# Editing a minibinder against a Colletotrichum RanBP2-type domain

The starting design is an 84-residue minibinder set against a RanBP2-type domain-containing protein from Colletotrichum. All structures and outcomes here are computed, not measured.

The target sequence, possibly one domain of the protein: MPGHKHSSSSSRGTGGSSKRPSKPAVTYTWVWYCSNCSTGPLNASTDSACPSCQHWRCEYCSVQQVALPANR

The starting design: SNITFLDPDDLYIQKTLQKYGLAGPAVNKIKNLAKNNPGLSDDDIADDVVSFAKDKVGDEVDAKKLKRFLKKQASLSKKKLGLS

Predicted starting complex, target first:
């Protein structure tokens, strides 16, 4: 039995234990784009080389921190 | 500030293509279509590559989202190749 539904019966006060998330609405990660073949976004934590052309990330590869929606 | 919002579907799609060994083939197909067909739009390139990739990844990726992703990849590839 799934224990969670759209239980909007907030009146009984026994809804989900978690009231409001204290975390930010977004999360941040680092991505990069291959300077050789433009493949991306690539995860900077797990992809040290481009999966398309095997180019190692270098100074010419665009690296950026990006925000993602946290609530999914 | 300098923070860019990224569509999480793009990360998921890229990871899925990698899982099926399609990252290289998809990029090469985009590159070859763009080079060999100078008037082909990003939309048309994406349509062709969607068909190729969907046969492999099936229902793991929504076709409309995959096309949107591949249009972005086509644009990046054209810019890298100097084809605008």

The binder's N-terminal loop lies along a target strand, where the backbones of binder T4 and L6 hydrogen-bond to target A67. Binder L6 and L11, the latter in helix 1, both rest against target P41 and L68. Helix 2 meets the target's loops at C37, P51 and S52, while helix 4 reaches target Y33, S35, N36 and G40.

Every edit is to the binder. Each variant is compared with its parent, the best design so far, and edits carry forward only when the variant improves on it.

1. Together, T4→I, L6→V, D10→W and A23→V are predicted to hurt binding. In the parent, T4 and L6 pair with the target strand, D10 touches target P41, and A23 meets target P51 and S52. The variant has no reliable placement on the target, and with three parts of the interface changed at once, no single edit can be blamed.

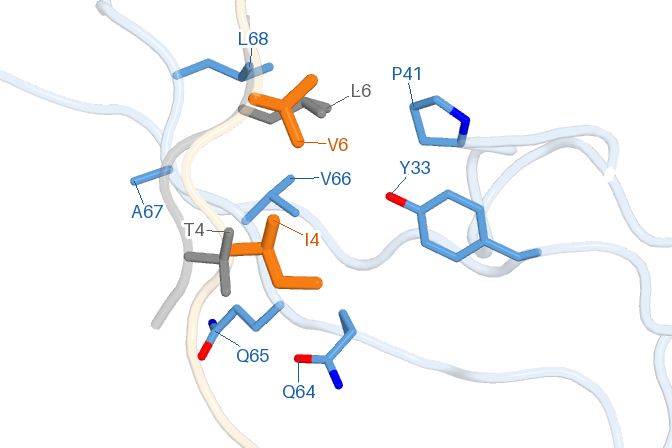
Binder edits L6→V and T4→I, with old side chains in gray, new ones in orange, and target residues including P41, V66 and A67 in blue. In every panel, a dashed line is a polar contact in that particular model; a bond that most other predictions lack is treated as absent in the text.

2. Calculations indicate that L11→F is roughly neutral toward complex formation. The ring keeps leucine's contacts with target P41 and L68 and extends to target V31 and N43. Binder I3 and Q14 also gain contacts, while D10 loses target P41. There seems to be room for an aromatic group here, but the extra packing brings no clear benefit, so leucine stays.

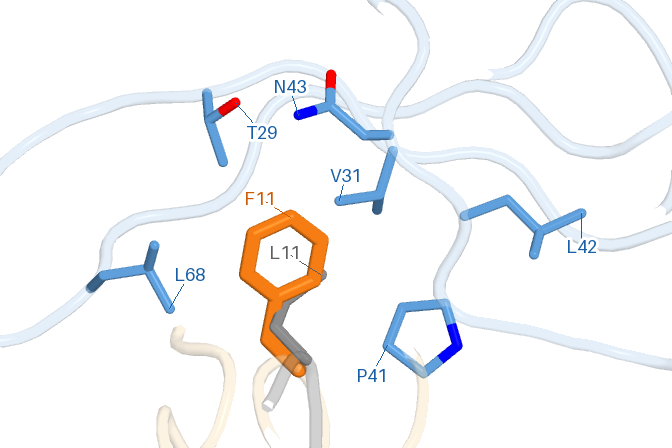
Binder L11→F among target V31, P41, N43 and L68.

3. The short version for I3→V, A23→V, V27→W and Q73→V: worse predicted binding. In the parent, I3 lies against target Y28, Q65 and A67, A23 and V27 flank target S52, and Q73 hydrogen-bonds to the backbone of target G40. Extra bulk on helix 2 might crowd the target's loops, but the modelled complex is too uncertain to tell.

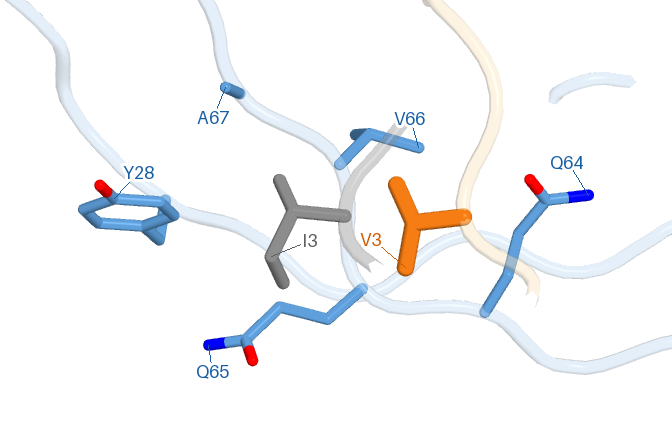
Binder I3→V overlaid on the parent's pose, near target Y28, Q65 and A67.

4. Given L11→V, the variant is expected to fall short of the parent in binding. Leucine reaches from helix 1 to target P41 and L68, whereas the valine version finds no convincing fit. Valine is shorter and less comfortable in a helix, so it may fail to span this nonpolar patch.

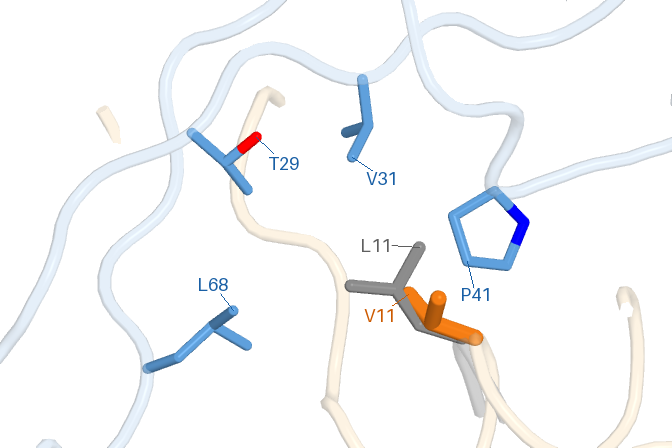
Binder L11→V on the parent's pose, with target V31, P41 and L68.

5. Modelled on its own, L6→F hurts binding. The parent's leucine nestles among target P41, V66 and L68 while its backbone pairs with target A67. No dependable arrangement emerges with phenylalanine. Since both side chains are hydrophobic, the likely problem is the ring's size or shape.

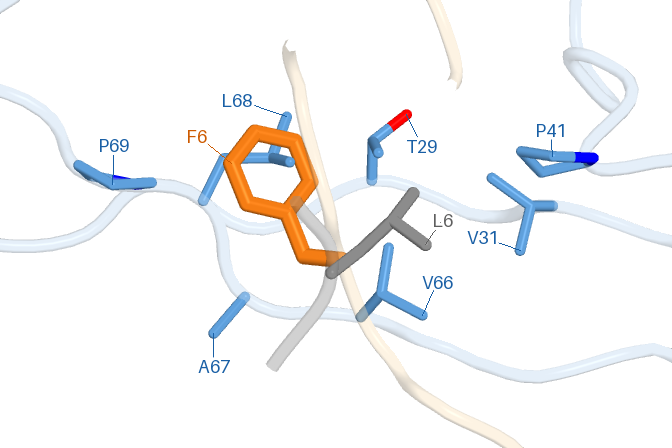
Binder L6→F superimposed on the parent's pose, beside target P41, V66 and L68.

6. Calculations indicate that T4→V, L6→Q, G24→K and L76→R disfavor complex formation. Beyond the two strand-pairing residues, these edits alter G24, which grazes target P51 and S52, and L76, which leans on target Y33. The new contacts cannot be trusted. A polar amide in the greasy site at binder position 6 is one plausible cost, though it is not isolated here.

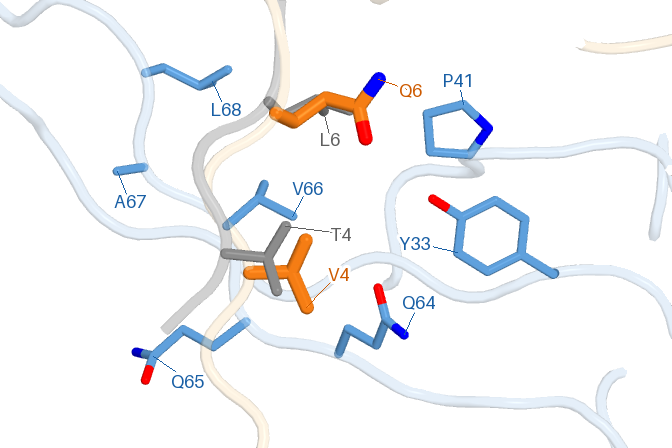
Binder L6→Q and T4→V along target Q64 through L68.

7. For I3→Q, the prediction is likely worse binding. Isoleucine in the binder's opening loop covers target Y28, Q65 and A67, and with glutamine the binder's position becomes uncertain. This suggests that nonpolar packing helps hold the parent's loop against the target's strands.

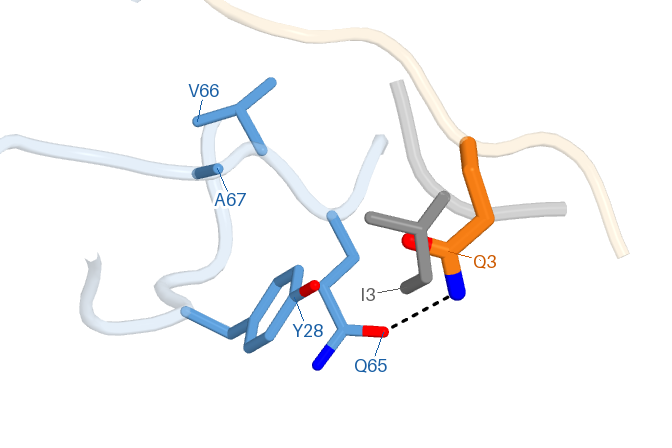
Binder I3→Q beside target Y28, Q65 and A67.

8. With T4→M, the variant is expected to bind about as well as the parent. Methionine keeps threonine's backbone hydrogen bond to target A67. A contact made through the main chain can survive a new side chain, which probably explains the tolerance. The parent retains T4.

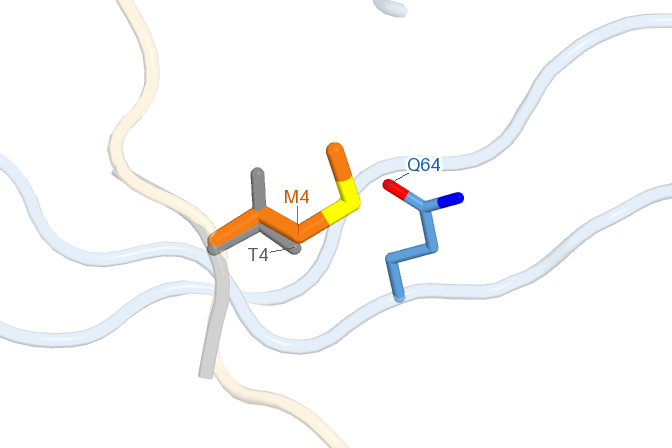
Binder T4→M near target Q64.

9. Evaluated together, P8→L, A23→N, G24→S and K80→N hurt predicted binding. The parent's P8 touches target P69, A23 and G24 sit by target P51 and S52, and K80 engages target S35 and N36. The variant has no well-defined docking. Enlarging two small residues so near the target could matter, as could either of the other edits.

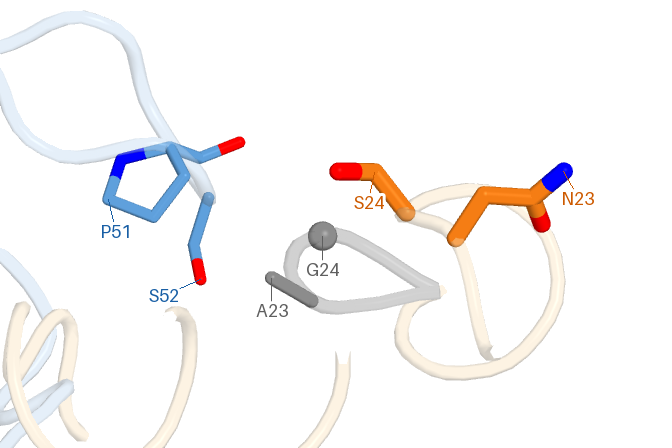
Binder G24→S and A23→N laid onto the parent's pose, facing target P51 and S52.

10. By calculation, Q73→M is about neutral toward complex formation. Glutamine on helix 4 hydrogen-bonds to the backbone of target G40, while methionine makes no lasting contact with the target. That bond appears dispensable in this design, but nothing is gained and Q73 remains.

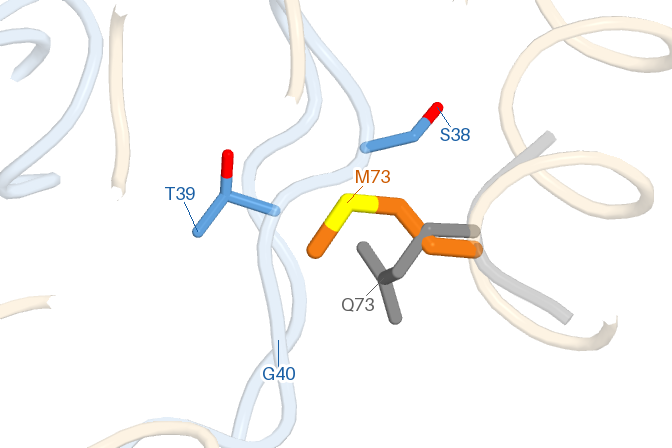
Binder Q73→M next to target S38, T39 and G40.

11. In brief, Q14→H, G24→Y, L76→N and K80→H give worse predicted binding. In the parent, Q14 rests on target L42, G24 skims target P51 and S52, and L76 and K80 meet target Y33, S35 and N36. These edits span three helices and leave no credible bound structure, so the contacts cannot identify a cause.

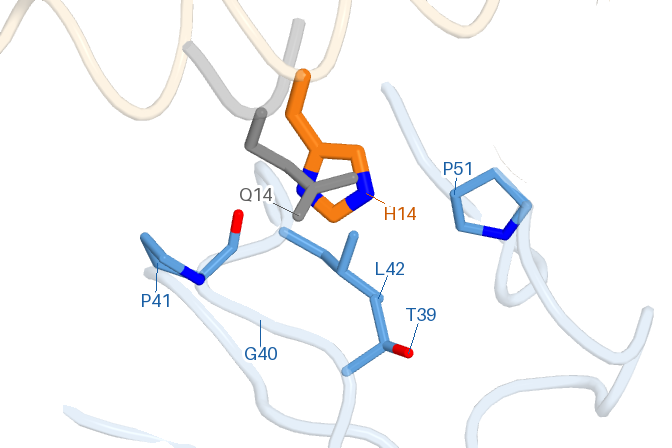
Binder Q14→H with target G40, P41 and L42.

12. Given L11→A, binding is expected to fall below the parent's. The variant cannot be placed with confidence, and a methyl group is probably too small to replace leucine against target P41 and L68. Read alongside valine and phenylalanine, this suggests that binder position 11 needs a side chain of at least leucine's reach.

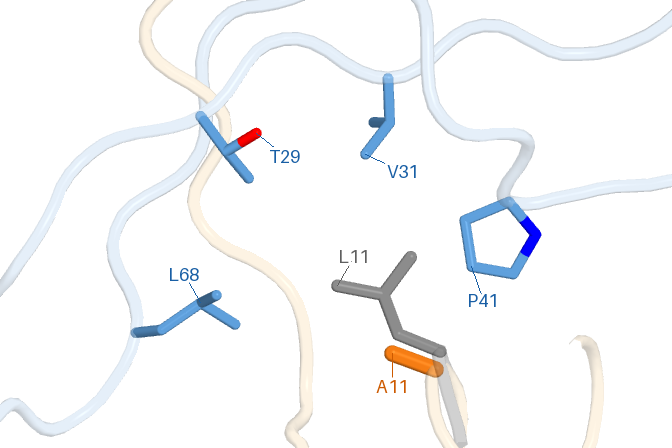
Binder L11→A overlaid on the parent's pose, near target V31, P41 and L68.

13. Combined, F5→Y, L11→F, D55→E and L76→R help predicted binding by a large margin. R76 keeps leucine's contact with target Y33 and adds hydrogen bonds to target S38 and G40. Arginine suits such a loop, with a long stem for packing and a tip that donates to backbone carbonyls. F11 again adds target V31 and N43, and binder Q14 spreads onto target G40 and P41. Y5 only brushes target A67, where F5 covered target V26 and A67, and binder position 55 has no steady contact either way. The arginine bonds are a tempting explanation, but no variant isolates them. All four edits pass into the new parent.

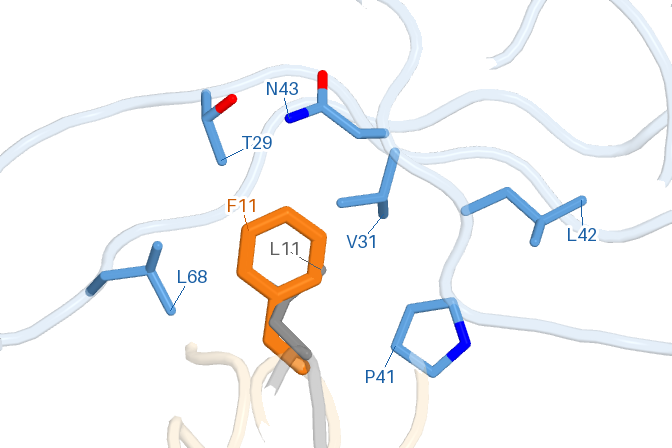
Binder L11→F surrounded by target V31, P41, N43 and L68.

14. Calculations indicate that Y5→Q, P8→D, D9→P and K80→L strongly disfavor complex formation. The parent's P8 meets target P69 and K80 bonds to the backbone of target S35, while Y5 and D9 make little or no contact. The variant's placement is unresolved. Leucine's side chain cannot donate a hydrogen bond, and moving a proline could disturb helix 1, but these effects cannot be separated.

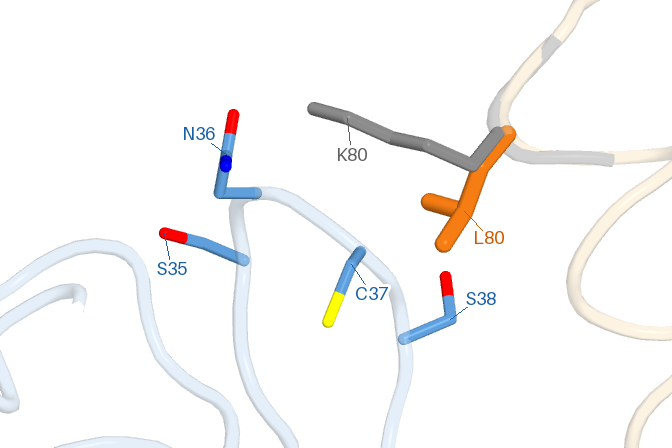
Binder K80→L on the parent's pose, beside target S35 and N36.

15. The short version for L6→R: far worse predicted binding. Leucine sits against target P41, V66 and L68, and the arginine variant yields no trustworthy complex. A long, charged side chain is presumably hard to accommodate among these nonpolar neighbors.

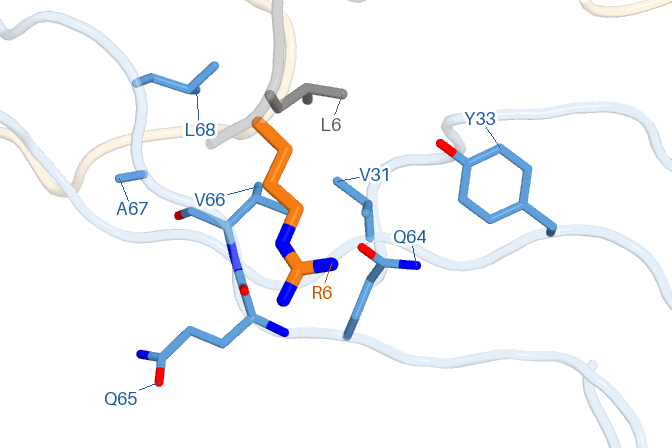
Binder L6→R superimposed on the parent's pose, near target V31, V66 and L68.

16. With T4→V, Q14→Y, V27→L and K80→H, the variant is expected to fall far short of the parent in binding. Beforehand, T4 pairs with target Q65 and A67, Q14 lies across target G40 to L42, V27 touches target C37 and S52, and K80 reaches target S35 and N36. Afterward, no clear binding mode remains. Added bulk at binder positions 14 and 27, or lost reach at 80, could each contribute.

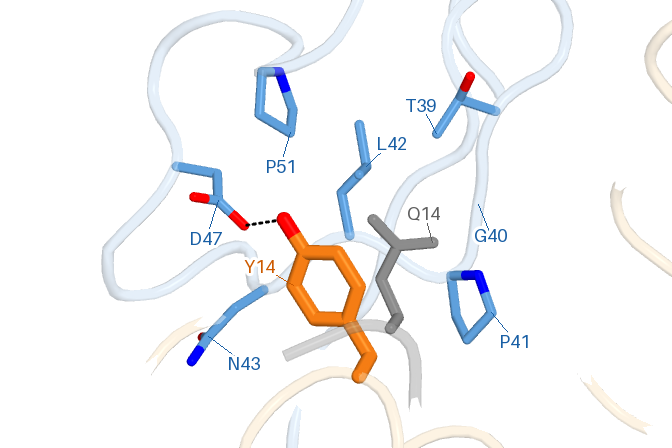
Binder Q14→Y by target G40, P41, L42 and D47.

17. Evaluated alone, Q73→Y greatly hurts predicted binding. In this parent, glutamine hydrogen-bonds to the backbone of target S38. Tyrosine instead lies against target T39 and hydrogen-bonds to it. These contacts do not explain so large a drop, though a rigid ring may fit poorly beside the loop that binder R76 also holds.

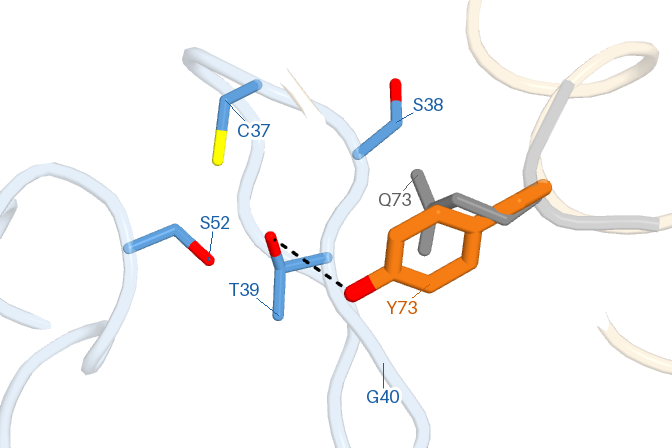
Binder Q73→Y facing target S38, T39 and G40.

18. Calculations indicate that L6→V favors complex formation. Valine keeps target P41 and V66, gives up target L68, and adds target V31, Y33, Q64 and Q65. Its backbone hydrogen bond moves from target A67 to Q65, suggesting that the loop slides along the strand. Binder Y5 now meets target Y28 and Q65, P8 trades target P69 for V66, and F11 releases target P41. Valine's compact shape and preference for extended backbones may support this new alignment. The edit, which was also part of the losing combination in variant 1, is carried forward.

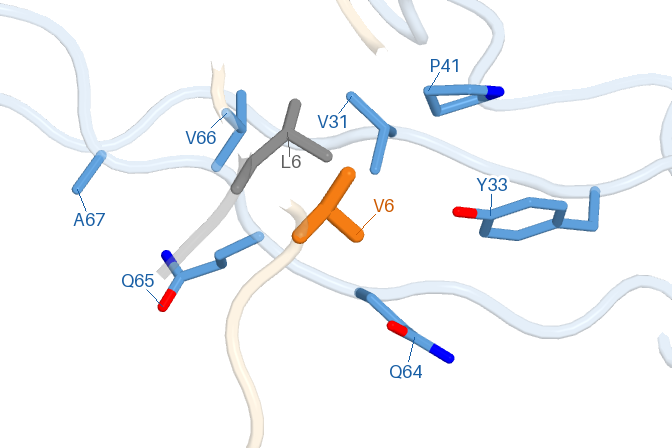
Binder L6→V among target V31, Y33, P41, Q65 and V66.

19. For V6→L, F11→L, R76→K and S77→I, the prediction is much worse binding. L6 pairs with target A67 again, and binder Y5 and P8 return to their earlier partners. L11 touches only target P41, where F11 reached target V31, N43, V66 and L68. K76 makes only glancing contact in place of arginine's hydrogen bonds, and I77, like serine, hardly meets target C37 and S38. Positive charge alone seems not to reproduce arginine's contacts, although the loss cannot be assigned to one edit.

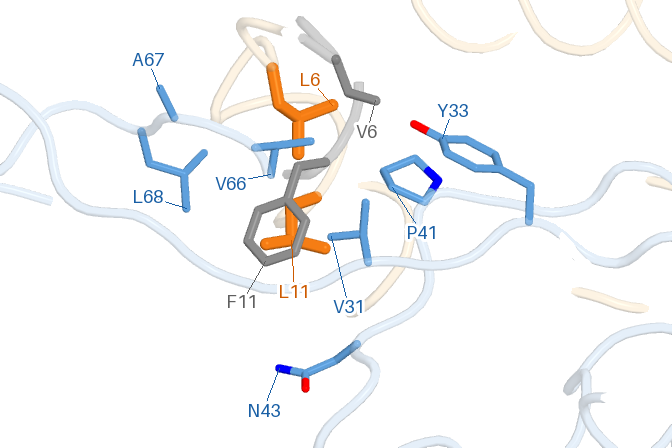
Binder V6→L and F11→L with target V31, P41, V66 and L68.

The best design overall is variant 18, which carries F5→Y, L6→V, L11→F, D55→E and L76→R. Its interface is confidently modelled, and it is predicted to bind far better than the starting design.

Its sequence: SNITYVDPDDFYIQKTLQKYGLAGPAVNKIKNLAKNNPGLSDDDIADDVVSFAKEKVGDEVDAKKLKRFLKKQASRSKKKLGLS

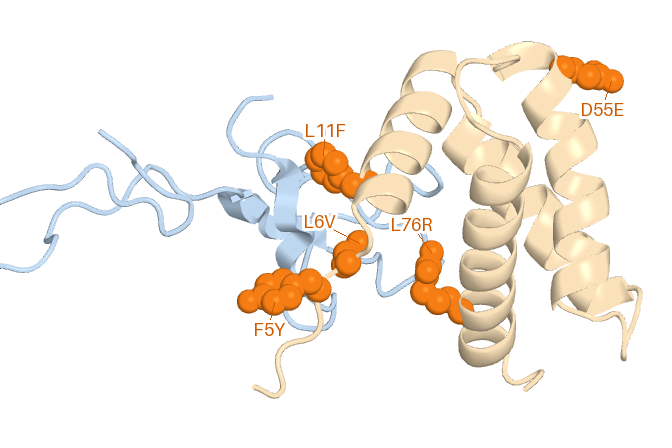
The whole final complex, with the target in pale blue, the binder in pale orange, and side chains that differ from the start as orange spheres.

Against this target, the predictions favor a hydrophobic pair at binder positions 6 and 11, covering the patch around target V31, P41, V66 and L68. Position 6 does best with a compact aliphatic residue whose backbone pairs with the target strand: valine improves on leucine, while phenylalanine and arginine do worse. Position 11 needs more reach, from leucine or phenylalanine, so avoid valine and alanine there. Isoleucine at binder position 3 is preferred to glutamine in the starting arrangement, though it is not among the final design's main contacts.

Along the target's loop from S35 to G40, the favored design offers long hydrogen-bond donors to the backbone through binder Q73, R76 and K80. The evidence for R76 and K80 comes from their contacts and from combined edits. Position 73 tolerates methionine in the starting design, but tyrosine is costly in a later parent. Binder Q14 covers target G40 to L42, and the small A23 and G24 bring their backbones up to target S52. Every variant that enlarges those two fares worse, always alongside other edits, so keeping them small is the cautious reading of the predictions.